Designing a nanobody against an archaeal DUF3194 protein

The target is a DUF3194 domain-containing protein from a Candidatus Bathyarchaeota archaeon: MEKSLPELTPERLEEICLLAEEAARNYVLSRFPAKRVENLNVIVETSVEEQLNITVEVELTLSPLMREADAKKVADEAVKHAFAEVEKYLRELK

The starting nanobody, numbered sequentially along its chain: DVQLQESGGGLVQAGGSLRLSCAASGSTFSSSISGWWRQAPGKEREFVARIFPSGHTNLADSVKGRFTISIDSAENTLALQMNRLKPEDTAVYYCFALAGGDYWGQGTQVTVSS

The predicted pose of the binder on its target:
């Protein structure tokens, strides 16, 4: 017997966006002191057609003495972390 | 501007309980995600618990069944009830709120002796 999928109300969609943003931002700030972060912008979009679609984009600029590759690496990790947290949230709704 | 202030930390024996509190000015806890993170010496800051505007909560696996997070809307405070404390719970605990930006308290020390 398969479990029913959780109902994705507007409230739950808003919470998913908040969670993804918080998780991505918290990941970045756990890796770098705020003083080293010159810009951190997290953009989360959701859409529901037949299924939930989520996109998370992290724009991260570190202080000039930091490598650009480090910013890109951490931004990518932050996106992955955000998806992991959203996945956990969805599992716990059931 | 949002300001967060933690209280309730201290020294407690293993198996004991503590209740942390976080008071906010410039924002309300019920309007966005807020929570608790902790940092032990030599470790990265780690997630402990979060609460959503709906009242839904998430807890880290390591604290499920022992910790409870809640909001007192009348006092505009965020609380973390910590039961059956273990030495590995020793850390500085930080209150966090996503209120148009990232806001963190200065932290409160929790030390659990064996």
């Amino acid at each position: 017997m398969e479990k029913s999928l959780p109902e994705l109300t507007p409230e739950r969609l808003e919470e998913i966006c908040l969670l993804a943003e918080e998780a991505a931002r918290n990941y970045v700030l756990s890796r770098f002191p705020a003083k080293r972060v010159e810009n951190l912008n997290v953009i989360v979009e959701t859409s529901v057609e037949e299924q939930l679609n989520i996109t998370v984009e992290v724009e991260l600029t570190l202080s000039p003495l930091m490598r650009e590759a480090d910013a890109k690496k951490v931004a990518d990790e932050a996106v992955k972390h955000a998806f992991a947290e959203v996945e956990k949230y969805l599992r716990e709704l059931k | 501007d949002v300001q967060l202030q933690e209280s309730g930390g201290g020294l407690v024996q293993a198996g004991g309980s503590l209740r942390l509190s976080c008071a906010a000015s410039g924002s309300t806890f019920s309007s966005s995600i807020s929570g608790w993170w902790r940092q032990a010496p030599g470790k990265e800051r780690e997630f402990v618990a979060r609460i959503f505007p709906s009242g839904h909560t998430n807890l880290a696996d390591s604290v499920k069944g022992r910790f409870t997070i809640s909001i007192d809307s009348a006092e505009n405070t965020l609380a973390l009830q910590m039961n059956r404390l273990k030495p590995e719970d020793t850390a500085v605990y930080y209150c966090f709120a996503l209120a148009g930006g990232d806001y963190w308290g200065q932290g409160t020390q929790v030390t659990v002796s064996s």

Every structure and binding outcome here is a computed prediction, with no experiment behind it.

1. Problem: Is binding lost with S54Y and N58L in the starting nanobody? Solution: Yes, predicted binding declines. In CDR2, Ser54 hydrogen-bonds to the target's Glu15, and Asn58 to the target's Glu92. Leucine cannot make such a bond with its side chain, and tyrosine is much bulkier than serine. Either could matter, but the new design has no reliable pose to inspect. The starting sequence remains the current lead.

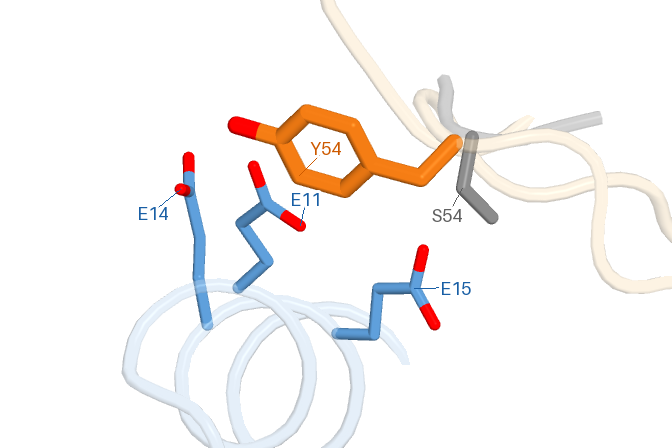
S54Y beside target Glu11, Glu14 and Glu15, with the old side chain gray, the new one orange and target residues blue. The close-ups each come from a single predicted structure, whose polar contacts are dashed; the discussion ignores those that don't recur across predictions.

2. Problem: Do H56Y and L59F help, hurt or make no difference? Solution: They hurt, according to the prediction. These CDR2 positions sit by the target's C-terminal helix, where His56 rests against target Tyr89 and Leu59 just grazes target Lys88. Larger rings might crowd this edge, though the complex is too uncertain to tell. Neither substitution is kept.

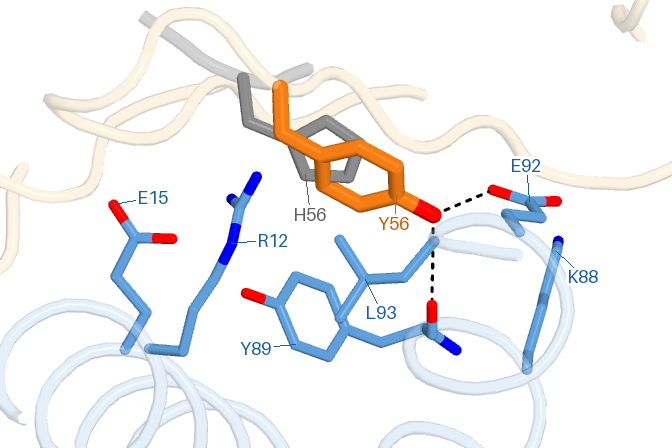
H56Y with target Glu15, Lys88, Tyr89 and Glu92.

3. Problem: What is the verdict on I33L with D102L? Solution: Beneficial, by a large predicted margin. In CDR1, Leu33 keeps isoleucine's contacts with target Leu18 and Glu22 but lets go of Leu19. In CDR3, Asp102 had a salt bridge to target Arg25 and touched Leu29, whereas Leu102 lies against target Arg25 and Asn26. Arginine's long carbon stem can be a good partner for a hydrophobic side chain.

Elsewhere, binder His56 gains a hydrogen bond to target Glu15, and binder Leu98 reaches target Leu18. The design advances even though binder Arg50 and Asn58 lose their links to target Glu85 and Glu92, respectively, and binder Asp61 approaches the like-charged Glu92. Both substitutions enter the current lead, sharing the credit.

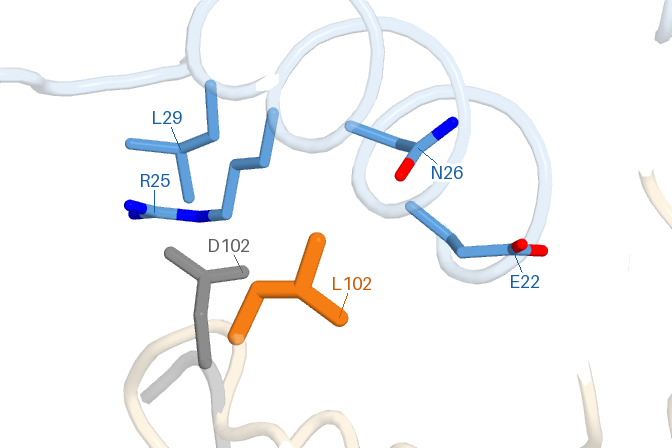
D102L among target Glu22, Arg25, Asn26 and Leu29.

4. Problem: Would S54G and L102D be a step backward? Solution: Yes, modelled binding worsens. Ser54 touches target Glu11 and hydrogen-bonds to Glu15, while glycine holds no lasting contact. The restored Asp102 meets target Arg25 and Leu29 in place of Arg25 and Asn26, without recovering its salt bridge. Binder Phe52 also slips off target Leu19. The losses are spread out, so either substitution may contribute, and both are dropped.

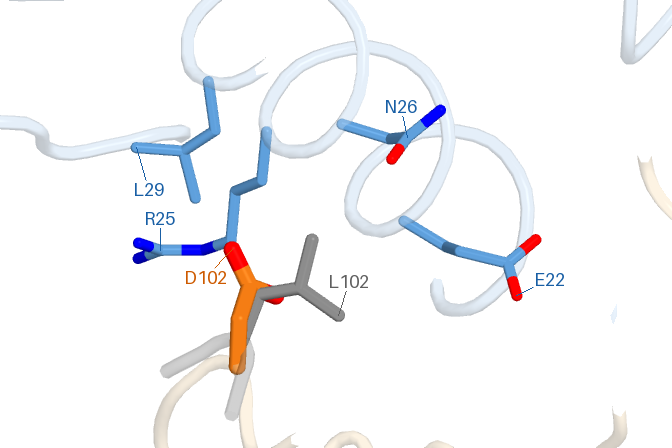
L102D beside target Glu22, Arg25, Asn26 and Leu29.

5. Problem: Is there any binding benefit from N58R with L102D? Solution: None. The pair is a major predicted liability. Asn58 only brushes target Tyr89 and Glu92 in the current lead, so there seems little to lose there, while Leu102 sits against target Arg25 and Asn26. No dependable pose emerges, but a second setback involving Asp102 suggests that leucine suits this spot better. The current lead stays.

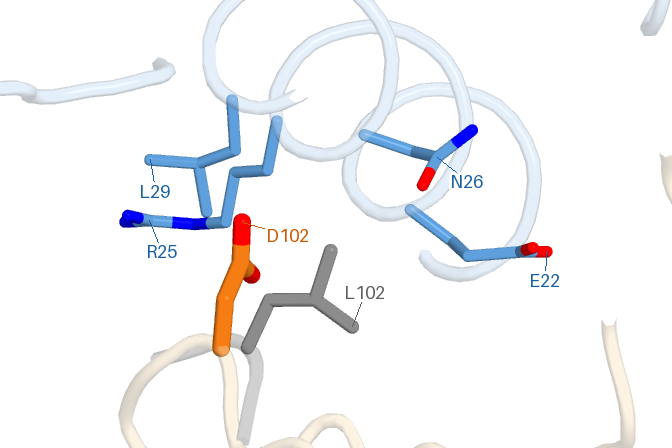
L102D laid onto the earlier design's pose, near target Arg25, Asn26 and Leu29.

6. Problem: Before S54K, N58R and F96W go on the order sheet, do they hurt binding? Solution: No, they are predicted to help. Arg58 turns a glancing contact into a salt bridge with target Glu92. Lys54 gives up serine's hydrogen bond to target Glu15 but stays against Glu11, where a positive charge plausibly suits the acidic surroundings. In CDR3, Trp96 takes over phenylalanine's contact with target Glu22 using a broader ring.

The framework joins in, with Arg45 hydrogen-bonding to target Asn26 and Trp104 reaching target Leu29. Binder Asp61 no longer sits near target Glu92, although binder Arg50 loses its salt bridge to target Glu22. All three substitutions join the current lead. Their separate effects are unknown, but Arg58 is evidently acceptable in this company, which adds to the suspicion of Asp102 in design 5.

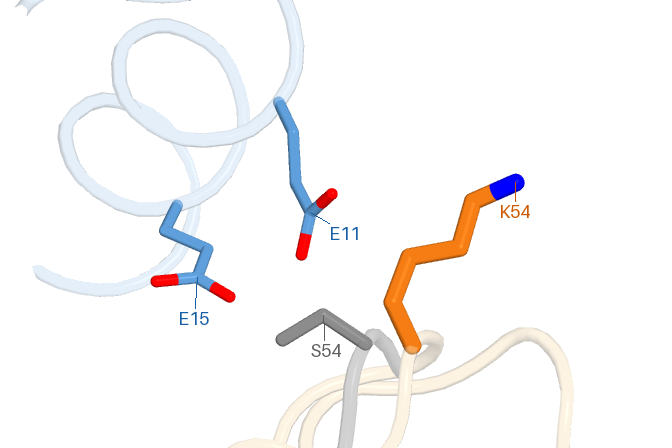
S54K next to target Glu11 and Glu15.

7. Problem: Is binding lost with F52R, L98G and L102N? Solution: Yes, it falls sharply in the prediction. Three hydrophobic side chains go at once: Phe52 from target Glu15 and Tyr89, Leu98 from target Leu18, Glu21 and Glu22, and Leu102 from target Arg25, Asn26 and Leu29. Charged, absent or polar side chains probably cannot replace that packing, and the model finds no convincing placement. The current lead holds.

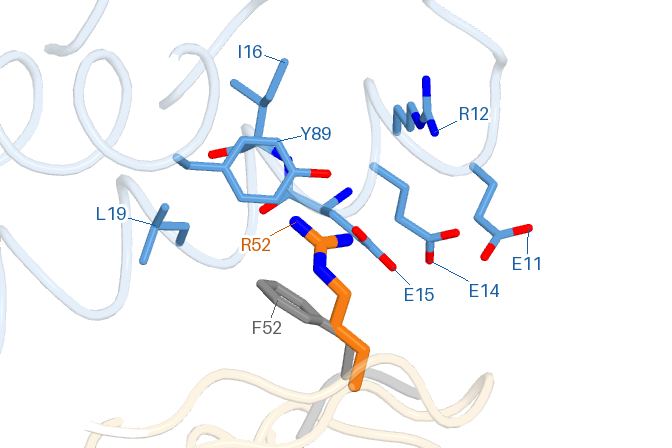
F52R laid onto the earlier design's pose, near target Glu15, Leu19 and Tyr89.

8. Problem: How do F52V, P53Q and G101W rate: helpful, harmful or neutral? Solution: Very harmful, as modelled. Valine has less reach than the Phe52 ring that spans target Glu15 and Tyr89. Glutamine replaces the rigid Pro53 resting on target Leu18, and tryptophan adds bulk where Gly101 skims target Arg25. Any of these could unsettle a loop, and the pose is too doubtful to choose among them. None is retained.

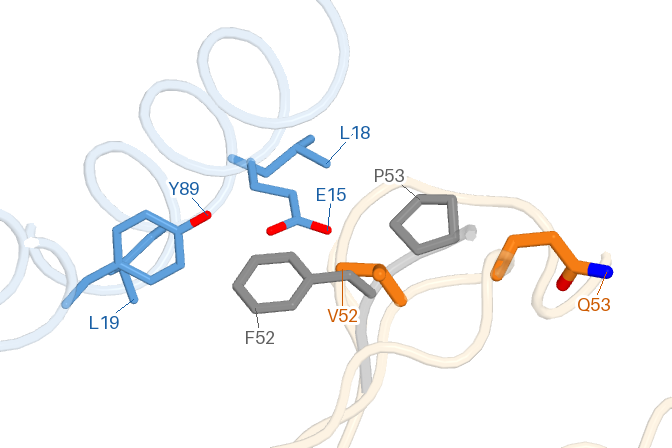
F52V and P53Q laid onto the earlier design's pose, with target Glu15, Leu18, Leu19 and Tyr89.

9. Problem: What is the verdict on L98W with G101W? Solution: Strongly detrimental to predicted binding. Leu98 already fits against target Leu18, Glu21 and Glu22, and Gly101 sits at the fringe by target Arg25. Two tryptophans may overfill the space or reshape CDR3, though there is no trustworthy complex to confirm it. The current lead is unchanged.

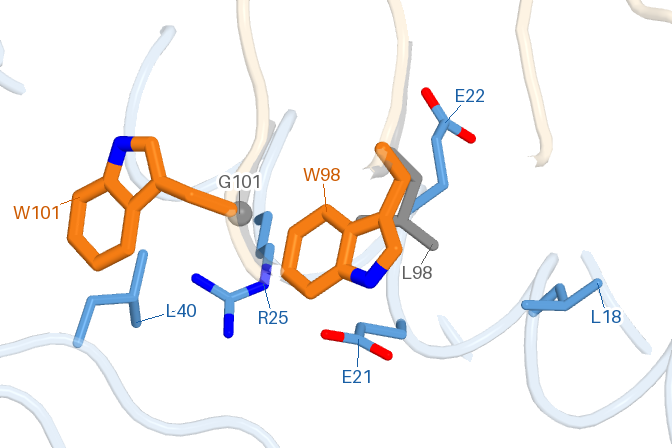
L98W and G101W laid onto the earlier design's pose, by target Leu18, Glu21, Glu22 and Arg25.

10. Problem: Would S34T and R50H be a step backward? Solution: No, a predicted step forward. Position 34 in CDR1 makes no stable target contact as either serine or threonine. In CDR2, Arg50 has already lost its salt bridges and simply leans on target Leu19, which the shorter His50 hardly reaches. Meanwhile, binder Phe52 gains target Leu18 and binder Arg58 gains target Tyr89. Removing a long, unpaired charge may let these neighbours settle, but an indirect effect of Thr34 is also possible. Both substitutions pass into the current lead.

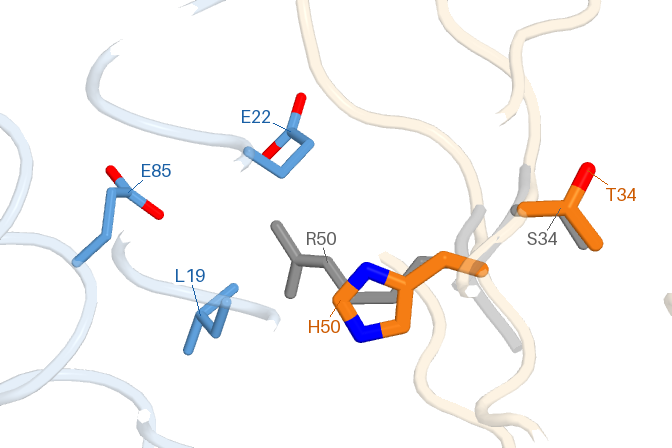
R50H and S34T with target Leu19, Glu22 and Glu85.

11. Problem: Is there any binding benefit from L33I and F52W? Solution: None, and the predicted cost is large. Leu33 contacts target Leu18 and Glu22, while Phe52 now touches target Glu15, Leu18 and Tyr89. Both replacements stay hydrophobic, but isoleucine branches closer to the backbone and tryptophan needs more room. With the pose unresolved, a shape mismatch around target Leu18 is only an inference. Both are discarded.

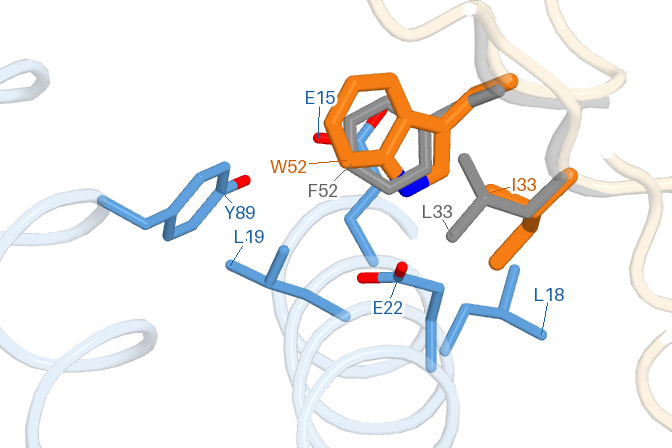
F52W and L33I laid onto the earlier design's pose, around target Glu15, Leu18, Glu22 and Tyr89.

12. Problem: Before ordering F52L with R58K, should we expect them to hurt binding? Solution: Yes, predicted binding suffers badly. Leucine lacks the flat ring that Phe52 presents to target Leu18 and Tyr89. Lysine keeps the charge but not the broad, planar tip of Arg58, the residue that rests on target Tyr89 and pairs with Glu92. These conservative swaps leave no credible pose, hinting that shape matters here. The current lead stands.

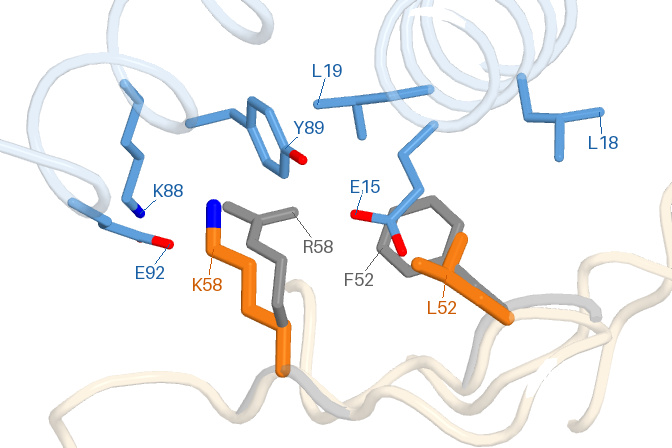
F52L and R58K laid onto the earlier design's pose, facing target Leu18, Tyr89 and Glu92.

13. Problem: Is binding lost with R58V, L98V and L102K? Solution: Yes, the predicted decline is steep. The nanobody adopts a different pose. Val58 has no stable contact to replace arginine's hold on target Tyr89 and Glu92, and Val98 keeps target Leu18 and Glu21 but loses Glu22. Lys102 leaves target Arg25, Asn26 and Leu29 for a salt bridge with Glu14, perhaps disfavored beside the positive Arg25. That new bridge does not rescue the design, which is set aside.

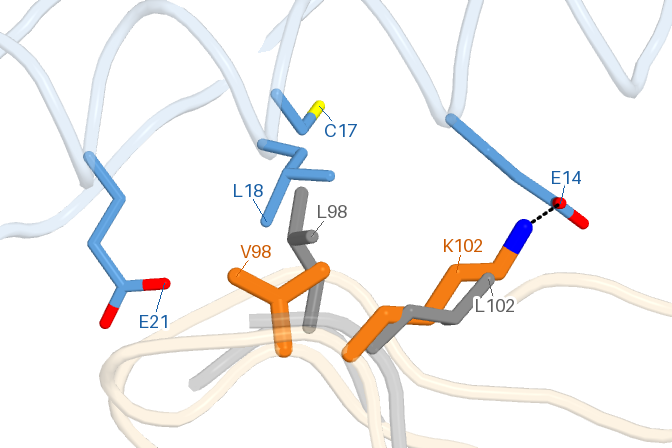
L98V and L102K near target Glu14, Leu18 and Glu21, with the old binder laid onto the new pose.

14. Problem: Do L33Y and F52M help, hurt or change nothing? Solution: They hurt considerably in the model. Tyrosine puts a large ring where Leu33 fits against target Leu18 and Glu22. Methionine puts a flexible chain where Phe52 meets target Glu15, Leu18 and Tyr89. Crowding or looser packing could be responsible, but the placement is unreliable. Neither carries forward.

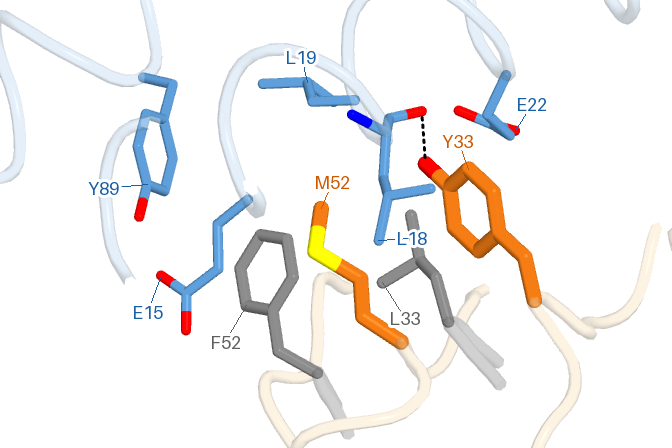
L33Y and F52M with target Glu15, Leu18, Glu22 and Tyr89.

15. Problem: What is the verdict on L33I, F52S and R58E? Solution: Heavily detrimental, by prediction. Serine removes the Phe52 ring from target Leu18 and Tyr89, and isoleucine alters the shape of position 33 beside the same leucine. Glu58 would put a negative charge where arginine pairs with target Glu92. Repulsion and lost packing are likely, although no firm pose shows them. The current lead remains.

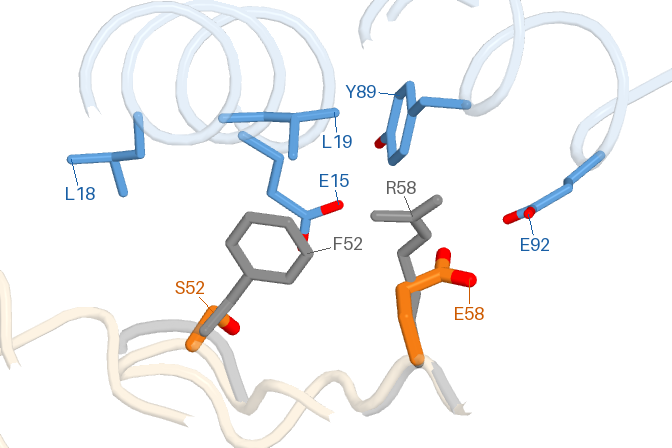
R58E and F52S laid onto the earlier design's pose, opposite target Leu18, Tyr89 and Glu92.

16. Problem: Would R58P and L102G be a step backward? Solution: Yes, a long one for predicted binding. Pro58 holds neither target Tyr89 nor Glu92, and Gly102 only skims target Arg25 and Leu29. Binder Trp37 and Arg45 lose target Asn26, and binder Phe52 loses target Tyr89. In the middle, binder Leu33 and Phe52 gain target Leu19, and binder His50 hydrogen-bonds to target Glu22. These central gains apparently cannot offset losses at both ends, and the pair is rejected.

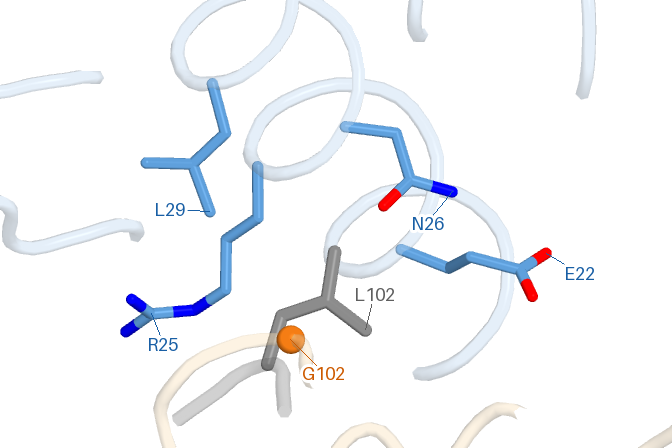
L102G beside target Glu22, Arg25, Asn26 and Leu29.

17. Problem: Is there any binding benefit from L33V, F52L and P53M? Solution: None. Together they are a severe predicted liability. Leu33, Phe52 and Pro53 all touch target Leu18. The substitutions shorten the first, remove the ring from the second and make the third flexible, probably disrupting their shared fit. No well-defined pose results, and the current lead is kept.

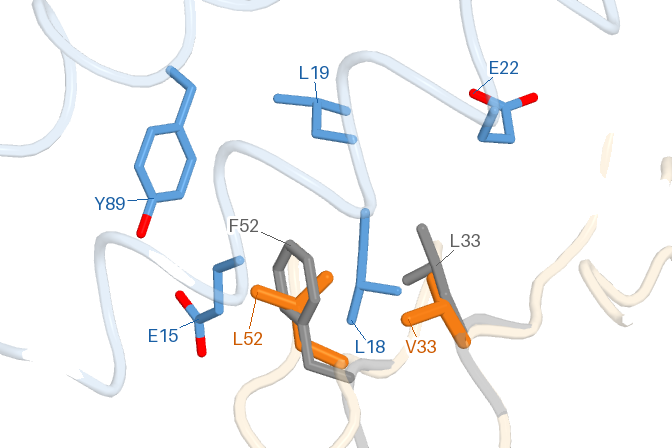
F52L and L33V laid onto the earlier design's pose, around target Glu15, Leu18, Glu22 and Tyr89.

The best design overall is design 10, carrying I33L, S34T, R50H, S54K, N58R, F96W and D102L. It has a confidently modelled interface and is predicted to bind far better than the start.

Its sequence: DVQLQESGGGLVQAGGSLRLSCAASGSTFSSSLTGWWRQAPGKEREFVAHIFPKGHTRLADSVKGRFTISIDSAENTLALQMNRLKPEDTAVYYCWALAGGLYWGQGTQVTVSS

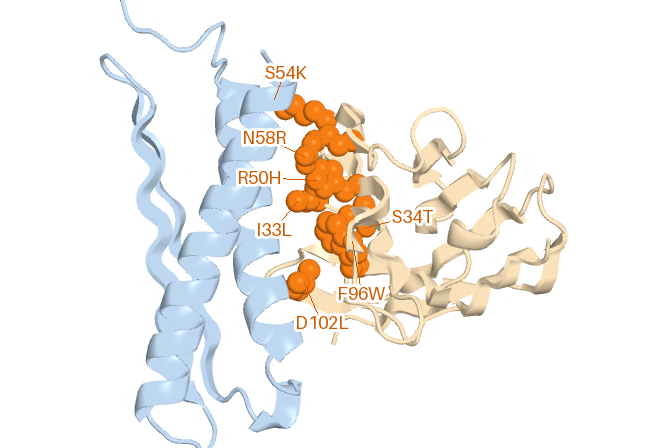
The final complex, with the target pale blue, the binder pale orange and side chains that differ from the start as orange spheres.

So what does this target want? The predictions favor closely fitted hydrophobic side chains along its helical face. Binder Leu33, Phe52, Pro53 and Leu98 surround target Leu18, while binder Trp96 covers target Glu22. Every design that replaces Phe52 fares much worse, though each also changes something else.

At one end of the site, the predictions favor leucine at binder position 102, against target Arg25, Asn26 and Leu29. The framework supports it, with Trp37 and Arg45 on target Asn26 and Trp104 on target Leu29. At the other end they favor positive or hydrogen-bonding side chains: binder Arg58 on target Tyr89 and Glu92, binder His56 on target Glu15, and binder Lys54 by target Glu11. Binder position 50 can do without a long, charged side chain.

The predictions disfavor combinations that resize the residues around target Leu18, add tryptophan at binder position 101, remove Arg58, or make position 102 polar, charged or tiny. Since no substitution is tried alone, these preferences are best read as patterns across designs.